# Mutating a minibinder against a pentatricopeptide repeat protein

The target was a pentatricopeptide repeat-containing protein from Pentapetalae.

Target sequence: MDYSSLIFSQMGHGSSEQIVIWNAMIRGYAFNGPFQECIQMFDEMPHRGLKPHNFTYPYVINSCCELELYGKGKRVHCEIVKSGFESSYAVANSLLNMYLKMPASFVAGLAGNCKLDDARNIFDDMSVRPVELWNQMMGKYVNAGNVKSARELFDIMPQRDIVSWNSMILGYAKVGEVANARDMFEKMPEKNVISWTSMIGAYADTGDLETARMYF

Starting binder sequence: QPFSEKYKNKKEFKAVFLAMVKVAIRVAKKEGDKEKEEKLKKIYRELEAADPDDIEGLSRLQDEFYDILD

A model of the two together, with the target as the first chain:
């Protein structure tokens, strides 16, 4: 039995002490489990006059993902929109991760929403997009074989890191566009093992082992 | 020297070398050149076991590798 849940059930509505303790418990369950308890405490918040913080929603979305409760996660998304928190980086990142993890069967059962299109819409609506988020979105396009969409993101992203450049090299190499992969490789500021081995593989896959040797 | 100004350190050089040998094995196999394939597999096993800090050993393997390709 979780005595923390029992104690909270006896506290008064809307106290600032209750809000702090409640959010701490939700955070604890979101990191350590049981994930079901995180969701249950979130669902009880309205009955207690408690309003979620920016960070409450990411904890609950993550717990939904861990339990594969994607229907619940989508309902939480609706609540996030009504509350005006969809632009928060932490919230938007958690939603993006949820939609990227959804199985295709779940999306098909919801009348054909494309999970990558939903993820892109969330990404486009975010007010802050760090380079890691750009790289995640690009990586999903590359893995889907859509190097054109990945390149569009690469071209407009405000800052690039070595992962950004290597993602495009790998993307072009996988679809056999070796000239484009080479252009990325030549323009990137700093190279690593992934950069070099991607170019070696790209030329070797076209049968050009002599050019592949030039990258070794 | 086996690691060049291209690579940050000896571990990176060995990793790229392993990848290059693996690619060469795949090409030799696709071409049906079983003698070259087996020679390259021997290089791969020796390289995999090699200490990245053994620069002379890596250099000898690199020379053998290029001899096989020529």
């Amino acid at each position: 039995m979780d005595y923390s849940s029992l104690i909270f059930s006896q506290m008064g509505h809307g106290s600032s002490e209750q809000i702090v303790i409640w959010n701490a418990m939700i955070r604890g369950y979101a990191f350590n489990g049981p994930f079901q308890e995180c969701i249950q405490m979130f669902d009880e918040m309205p009955h207690r006059g408690l309003k979620p913080h920016n960070f409450t929603y990411p904890y609950v979305i993550n717990s939904c993902c861990e339990l594969e409760l994607y229907g619940k996660g989508k309902r939480v998304h609706c609540e996030i929109v009504k509350s005006g928190f969809e632009s928060s980086y932490a919230v938007a990142n958690s939603l993006l991760n949820m939609y990227l993890k959804m199985p295709a069967s779940f999306v098909a059962g919801l009348a054909g929403n494309c999970k990558l299109d939903d993820a892109r819409n969330i990404f486009d609506d975010m007010s802050v997009r760090p380079v890691e988020l750009w790289n995640q979105m690009m990586g999903k396009y590359v893995n889907a074989g859509n190097v054109k969409s990945a390149r569009e993101l690469f071209d407009i992203m405000p800052q690039r890191d070595i992962v950004s450049w290597n993602s495009m090299i790998l993307g072009y190499a996988k679809v056999g566009e070796v000239a484009n992969a080479r252009d990325m490789f030549e323009k990137m500021p700093e190279k690593n093992v992934i950069s070099w081995t991607s170019m070696i593989g790209a030329y070797a896959d076209t049968g050009d082992l002599e050019t592949a040797r030039m990258y070794f | 020297q086996p690691f060049s100004e291209k690579y940050k350190n000896k571990k990176e050089f060995k990793a790229v070398f392993l990848a290059m040998v693996k690619v060469a094995i795949r090409v030799a196999k696709k071409e049906g050149d079983k003698e070259k394939e087996e020679k390259l597999k021997k290089i791969y096993r020796e390289l995999e076991a090699a200490d990245p800090d053994d620069i002379e050993g890596l250099s000898r393997l690199q020379d053998e590798f290029y001899d096989i390709l020529d």

All structures and effects on binding described here were inferred by computation, not observed in experiments.

## F17E

The first candidate put glutamate at binder F17, a helix 1 residue that rested against target F216. The predicted effect was strongly negative. No reliable binding pose emerged, probably because a charge suited this aromatic contact poorly. The starting design remained the parent, the sequence on which further mutations were made.

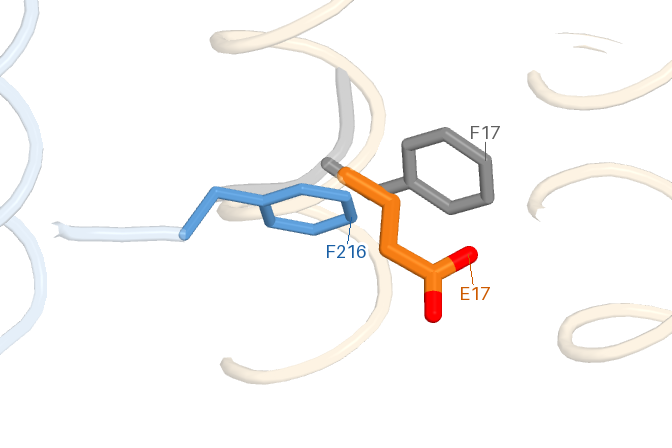
F17E laid onto the parent's pose beside target F216, with the old side chain gray, the new one orange and the target blue. The close-ups each come from a single predicted structure, whose polar contacts are dashed; the text counts only contacts that most of the models share.

## M20F

Binder M20, in helix 1, lay against target I200, L209, A212, R213 and F216. Phenylalanine had a positive predicted effect, and this candidate became the parent. F20 kept those neighbors except L209, and its rigid ring may have filled the largely nonpolar site better. Elsewhere, the binder gained contacts with target T197 and G201 and lost those with E190, N192 and Y215.

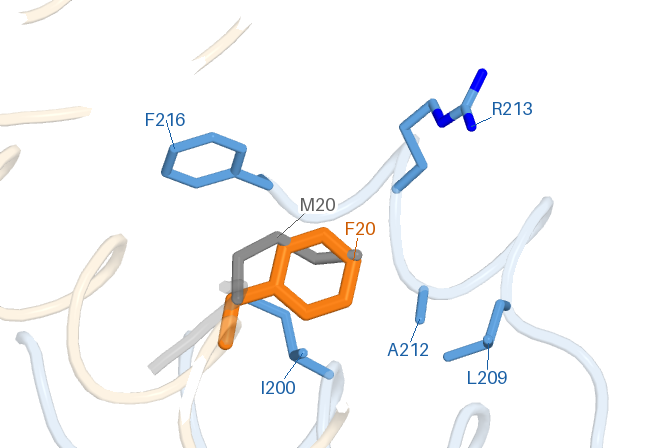
M20F among target I200, L209, A212, R213 and F216.

## K6R/Y7H

Binder loop residues K6 and Y7 both touched target W196 and hydrogen-bonded to the F216 backbone; K6 also leaned on F216 and bonded to the M214 backbone. The predicted effect of changing both was negative. H7 preserved the tyrosine's contacts, but R6 lost target F216, which may have loosened the loop.

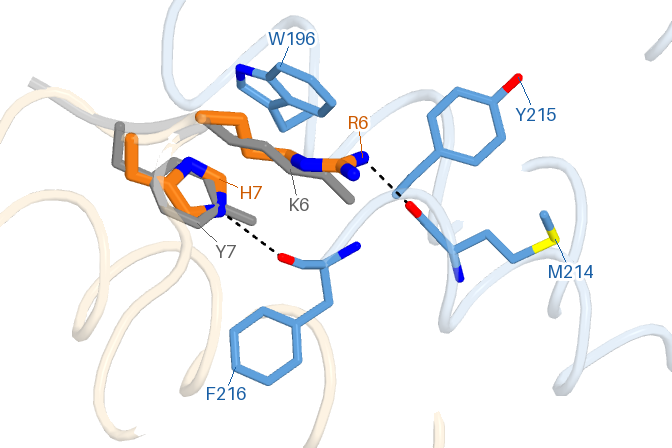
K6R/Y7H beside target W196, M214, Y215 and F216.

## F13Y/V23I

In binder helix 1, F13 met target F216, and V23 met target G201. Together the mutations gave a positive predicted effect, and both were carried forward. Y13 stayed against F216, while I23 additionally reached target I200. The larger aliphatic side chain plausibly improved packing, although neither mutation was tested alone.

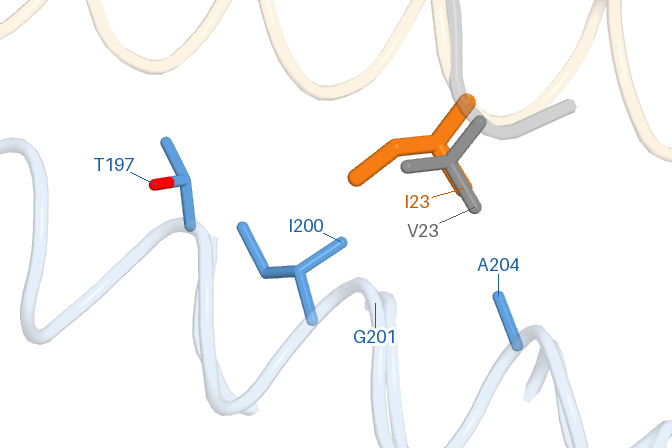
V23I near target T197, I200, G201 and A204.

## R26D/Y66D

Binder R26, in helix 1, formed a salt bridge with target D205, while Y66, in helix 3, lay against target R213 and F216. With aspartate at both positions, the predicted effect was roughly neutral, and the parent was retained. D26 had no stable partner, and binder I23 lost target G201. A new salt bridge from D66 to target R213 may have offset these losses.

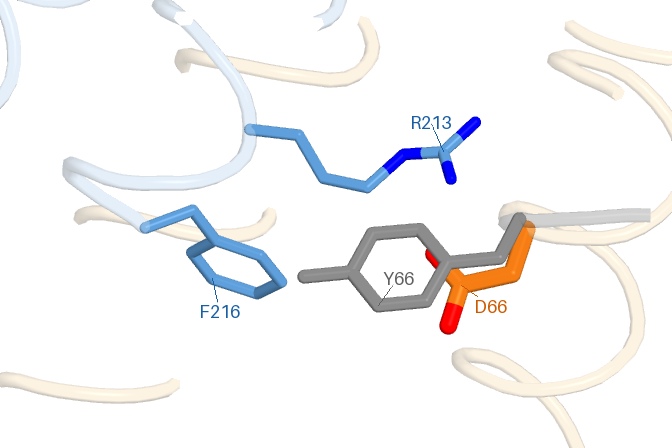
Y66D beside target R213 and F216.

## Y7L/A19K

In the parent, loop residue Y7 contacted target W196 and F216, and helix 1 residue A19 contacted target T197. This candidate's predicted effect was strongly negative. K19 still met T197, but L7 made no lasting contact, and binder K6 lost its hydrogen bonds to the target backbone. Binder F3 moved against target W196 and F216. A disrupted loop was a likely cause, though the bulky lysine could also have contributed.

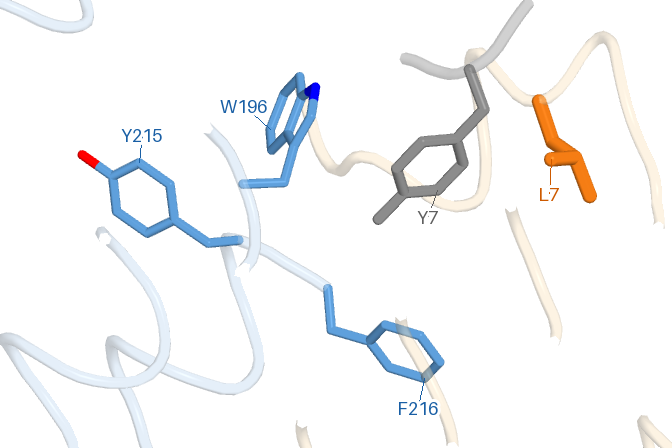
Y7L near target W196, Y215 and F216.

## Q62F/Y66D

On binder helix 3, Q62 touched target F216, and Y66 touched both R213 and F216. The pair produced a negative predicted effect. F62 remained against F216, whereas D66 left it and formed a salt bridge with R213. Because Y66D had appeared in a neutral candidate, Q62F was a possible cause, but the different pairings left this unresolved.

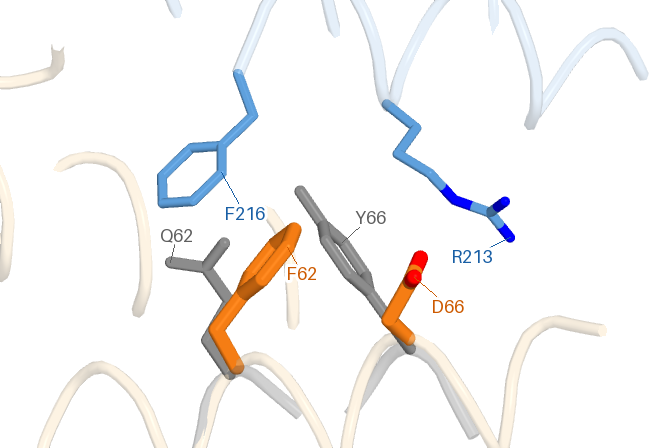
Q62F/Y66D beside target R213 and F216.

## A19T/I23P

Along binder helix 1, A19 sat against target T197, and I23 against target I200 and G201. The predicted effect was negative. T19 only grazed T197, P23 shifted to target A204, and the binder loop's contacts rearranged. Proline, which cannot donate a backbone hydrogen bond, may have distorted the helix.

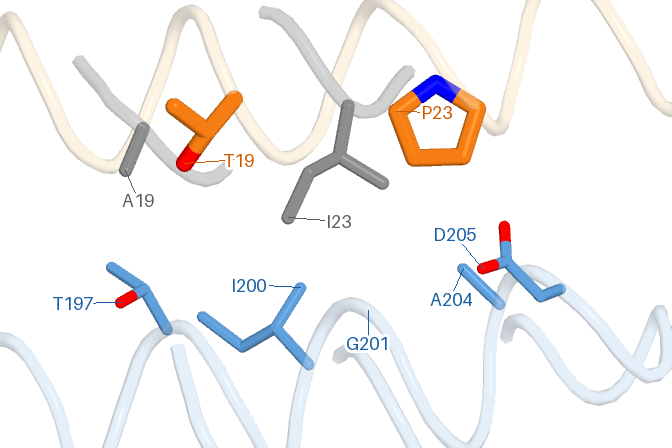
A19T/I23P near target T197, I200, G201, A204 and D205.

## F20R/I23L

Binder F20 nestled among target I200, A212, R213 and F216, with I23 a helical turn away against target I200 and G201. Replacing both had a strongly negative predicted effect. The binder could not be placed with confidence. Arginine probably fitted badly in a nonpolar site bordered by the target's own positive R213, although the leucine's share was unknown.

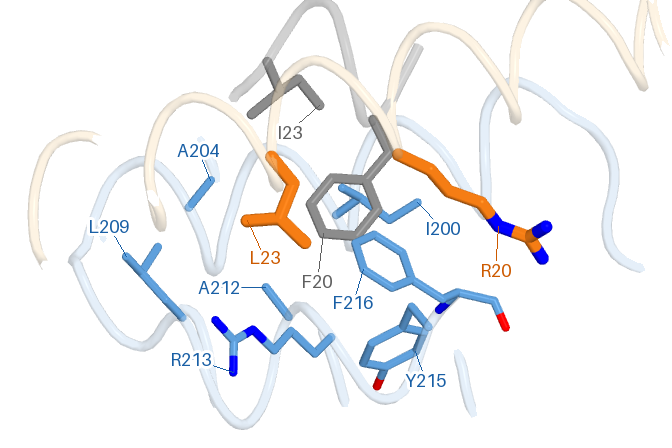
F20R/I23L with target I200, A204, L209, A212, R213, Y215 and F216.

## A15L

Binder A15, in helix 1, touched target V193. The predicted effect of leucine was about neutral, so the parent was kept. L15 met the same valine and found no new partner, suggesting that the extra bulk was tolerated but added little.

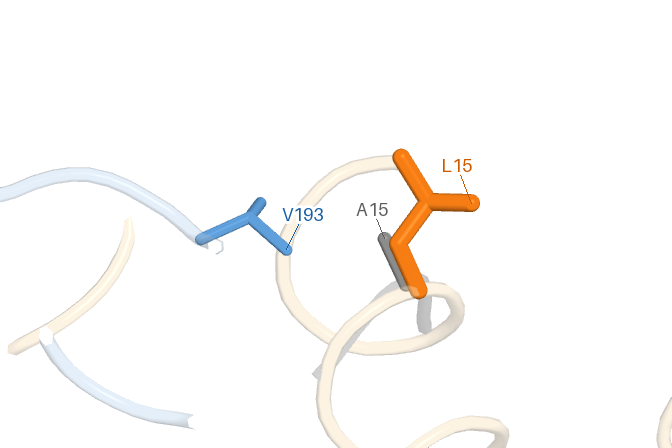
A15L beside target V193.

## E12D

Binder E12, also in helix 1, likewise contacted target V193. Shortening it to aspartate gave a positive predicted effect, and the candidate became the parent. D12 kept the same charge and the same partner, so the contacts did not explain the gain.

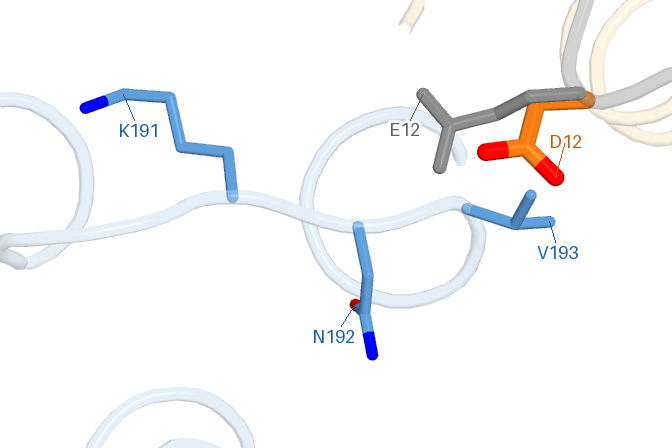
E12D near target K191, N192 and V193.

## F17N/Y66W

Binder F17 and Y66 met target F216 from helices 1 and 3, with Y66 also touching target R213. For this pair, the predicted effect was strongly negative. No dependable pose was found. The resemblance to F17E suggested that a polar residue could not replace the ring at position 17, though the large tryptophan may have added strain.

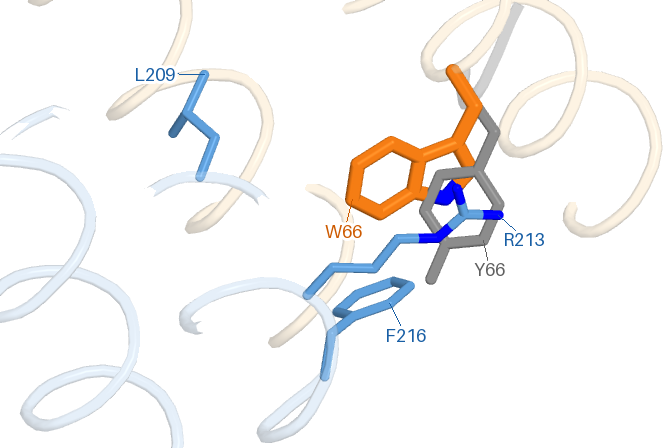
Y66W near target L209, R213 and F216.

## Y7W/Y66L

Binder loop residue Y7 lay against target W196 and hydrogen-bonded to the F216 backbone, while binder Y66 contacted target R213 and F216. A strongly negative predicted effect followed. W7 touched W196 and F216 without the hydrogen bond, and L66 kept only R213. Since position 66 had also lost F216 in a neutral candidate, the altered loop may have mattered more, but neither mutation was isolated.

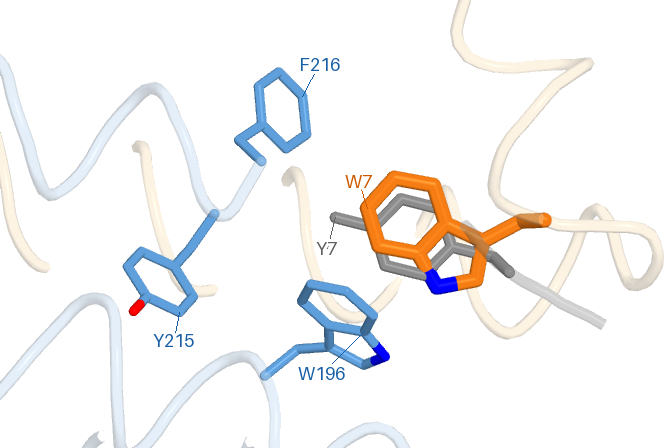
Y7W beside target W196, Y215 and F216.

## K6F/I23G

Binder K6 touched target W196 and F216 and bonded to the M214 and F216 backbones; binder I23 covered target I200 and G201. The predicted effect was strongly negative. F6 retained only W196, and G23 merely brushed target A204 and L209. Helix 1 lost target V193 as later binder residues reached L209 and D205, suggesting that the binder tilted without the loop's hydrogen bonds and the isoleucine's bulk.

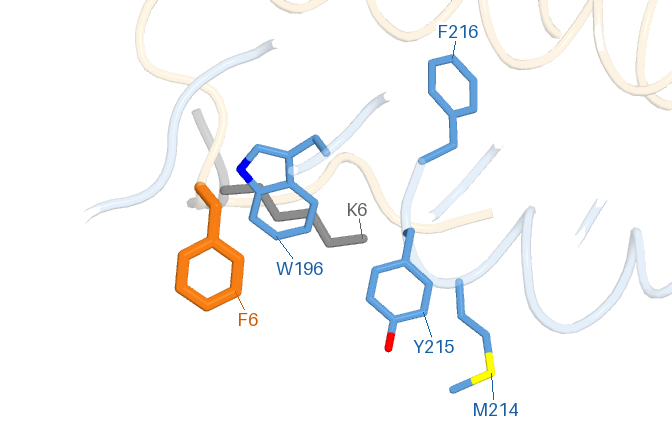
K6F near target W196, M214, Y215 and F216.

## R26H

Binder R26, in helix 1, paired its charge with target D205. Histidine there had a strongly negative predicted effect. Shorter and mostly uncharged, H26 made no persistent contact. Yet R26D/Y66D had lost the same salt bridge with little net effect, so either Y66D had compensated or histidine carried a cost that the contacts did not reveal.

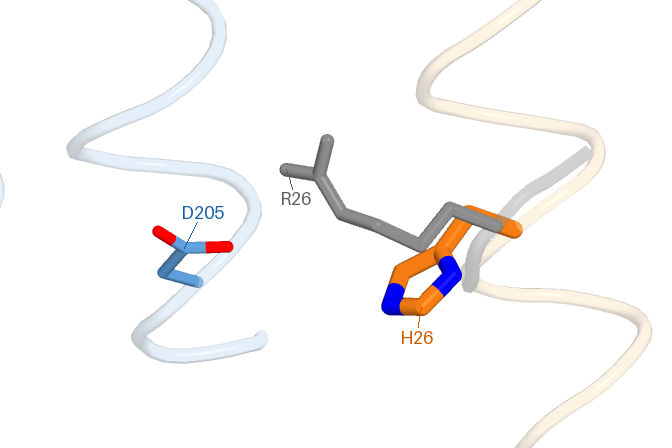
R26H beside target D205.

## E12D/F13Y/M20F/V23I

The best design was the candidate made by E12D, which also carried F13Y, M20F and V23I. Relative to the starting binder, the combined predicted effect was strongly positive, and the interface was modelled with confidence.

Final binder sequence: QPFSEKYKNKKDYKAVFLAFVKIAIRVAKKEGDKEKEEKLKKIYRELEAADPDDIEGLSRLQDEFYDILD

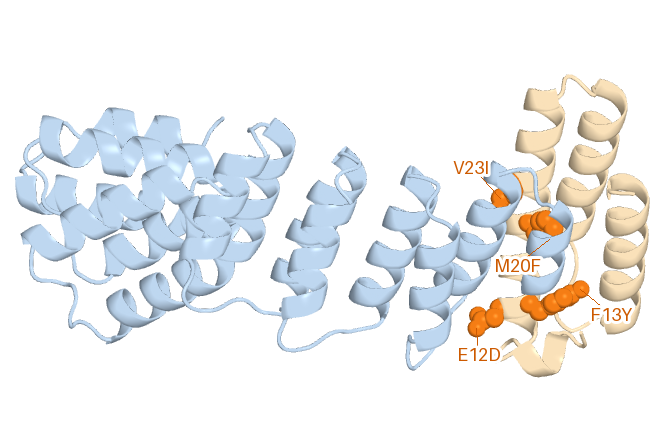
The whole final complex, with the target pale blue, the binder pale orange and the E12D/F13Y/M20F/V23I side chains as orange spheres.

## What this target wants from a binder

The predictions favored a hydrophobic, largely aromatic cluster around target F216, formed by binder Y13, V16, F17, F20 and Y66. Phenylalanine suited positions 17 and 20, and isoleucine at 23, introduced together with Y13, extended this surface over target I200 and G201. Near target V193, aspartate was preferred to glutamate at binder position 12, while position 15 accepted alanine or leucine.

At the edges, the predictions favored keeping binder K6 and Y7, which combined contact with target W196 and hydrogen bonds to the target backbone. They also favored arginine over histidine at binder position 26, opposite target D205. Helix 3 retained Q62 against target F216, with L69 and D70 engaging target R213.

The changes to avoid, on these predictions, were polar or charged residues at binder positions 17 and 20, proline or glycine at 23, larger residues at 19, and replacements at 6 and 7. Apart from F17E, these warnings came from paired mutations, so they applied most firmly to the combinations tested.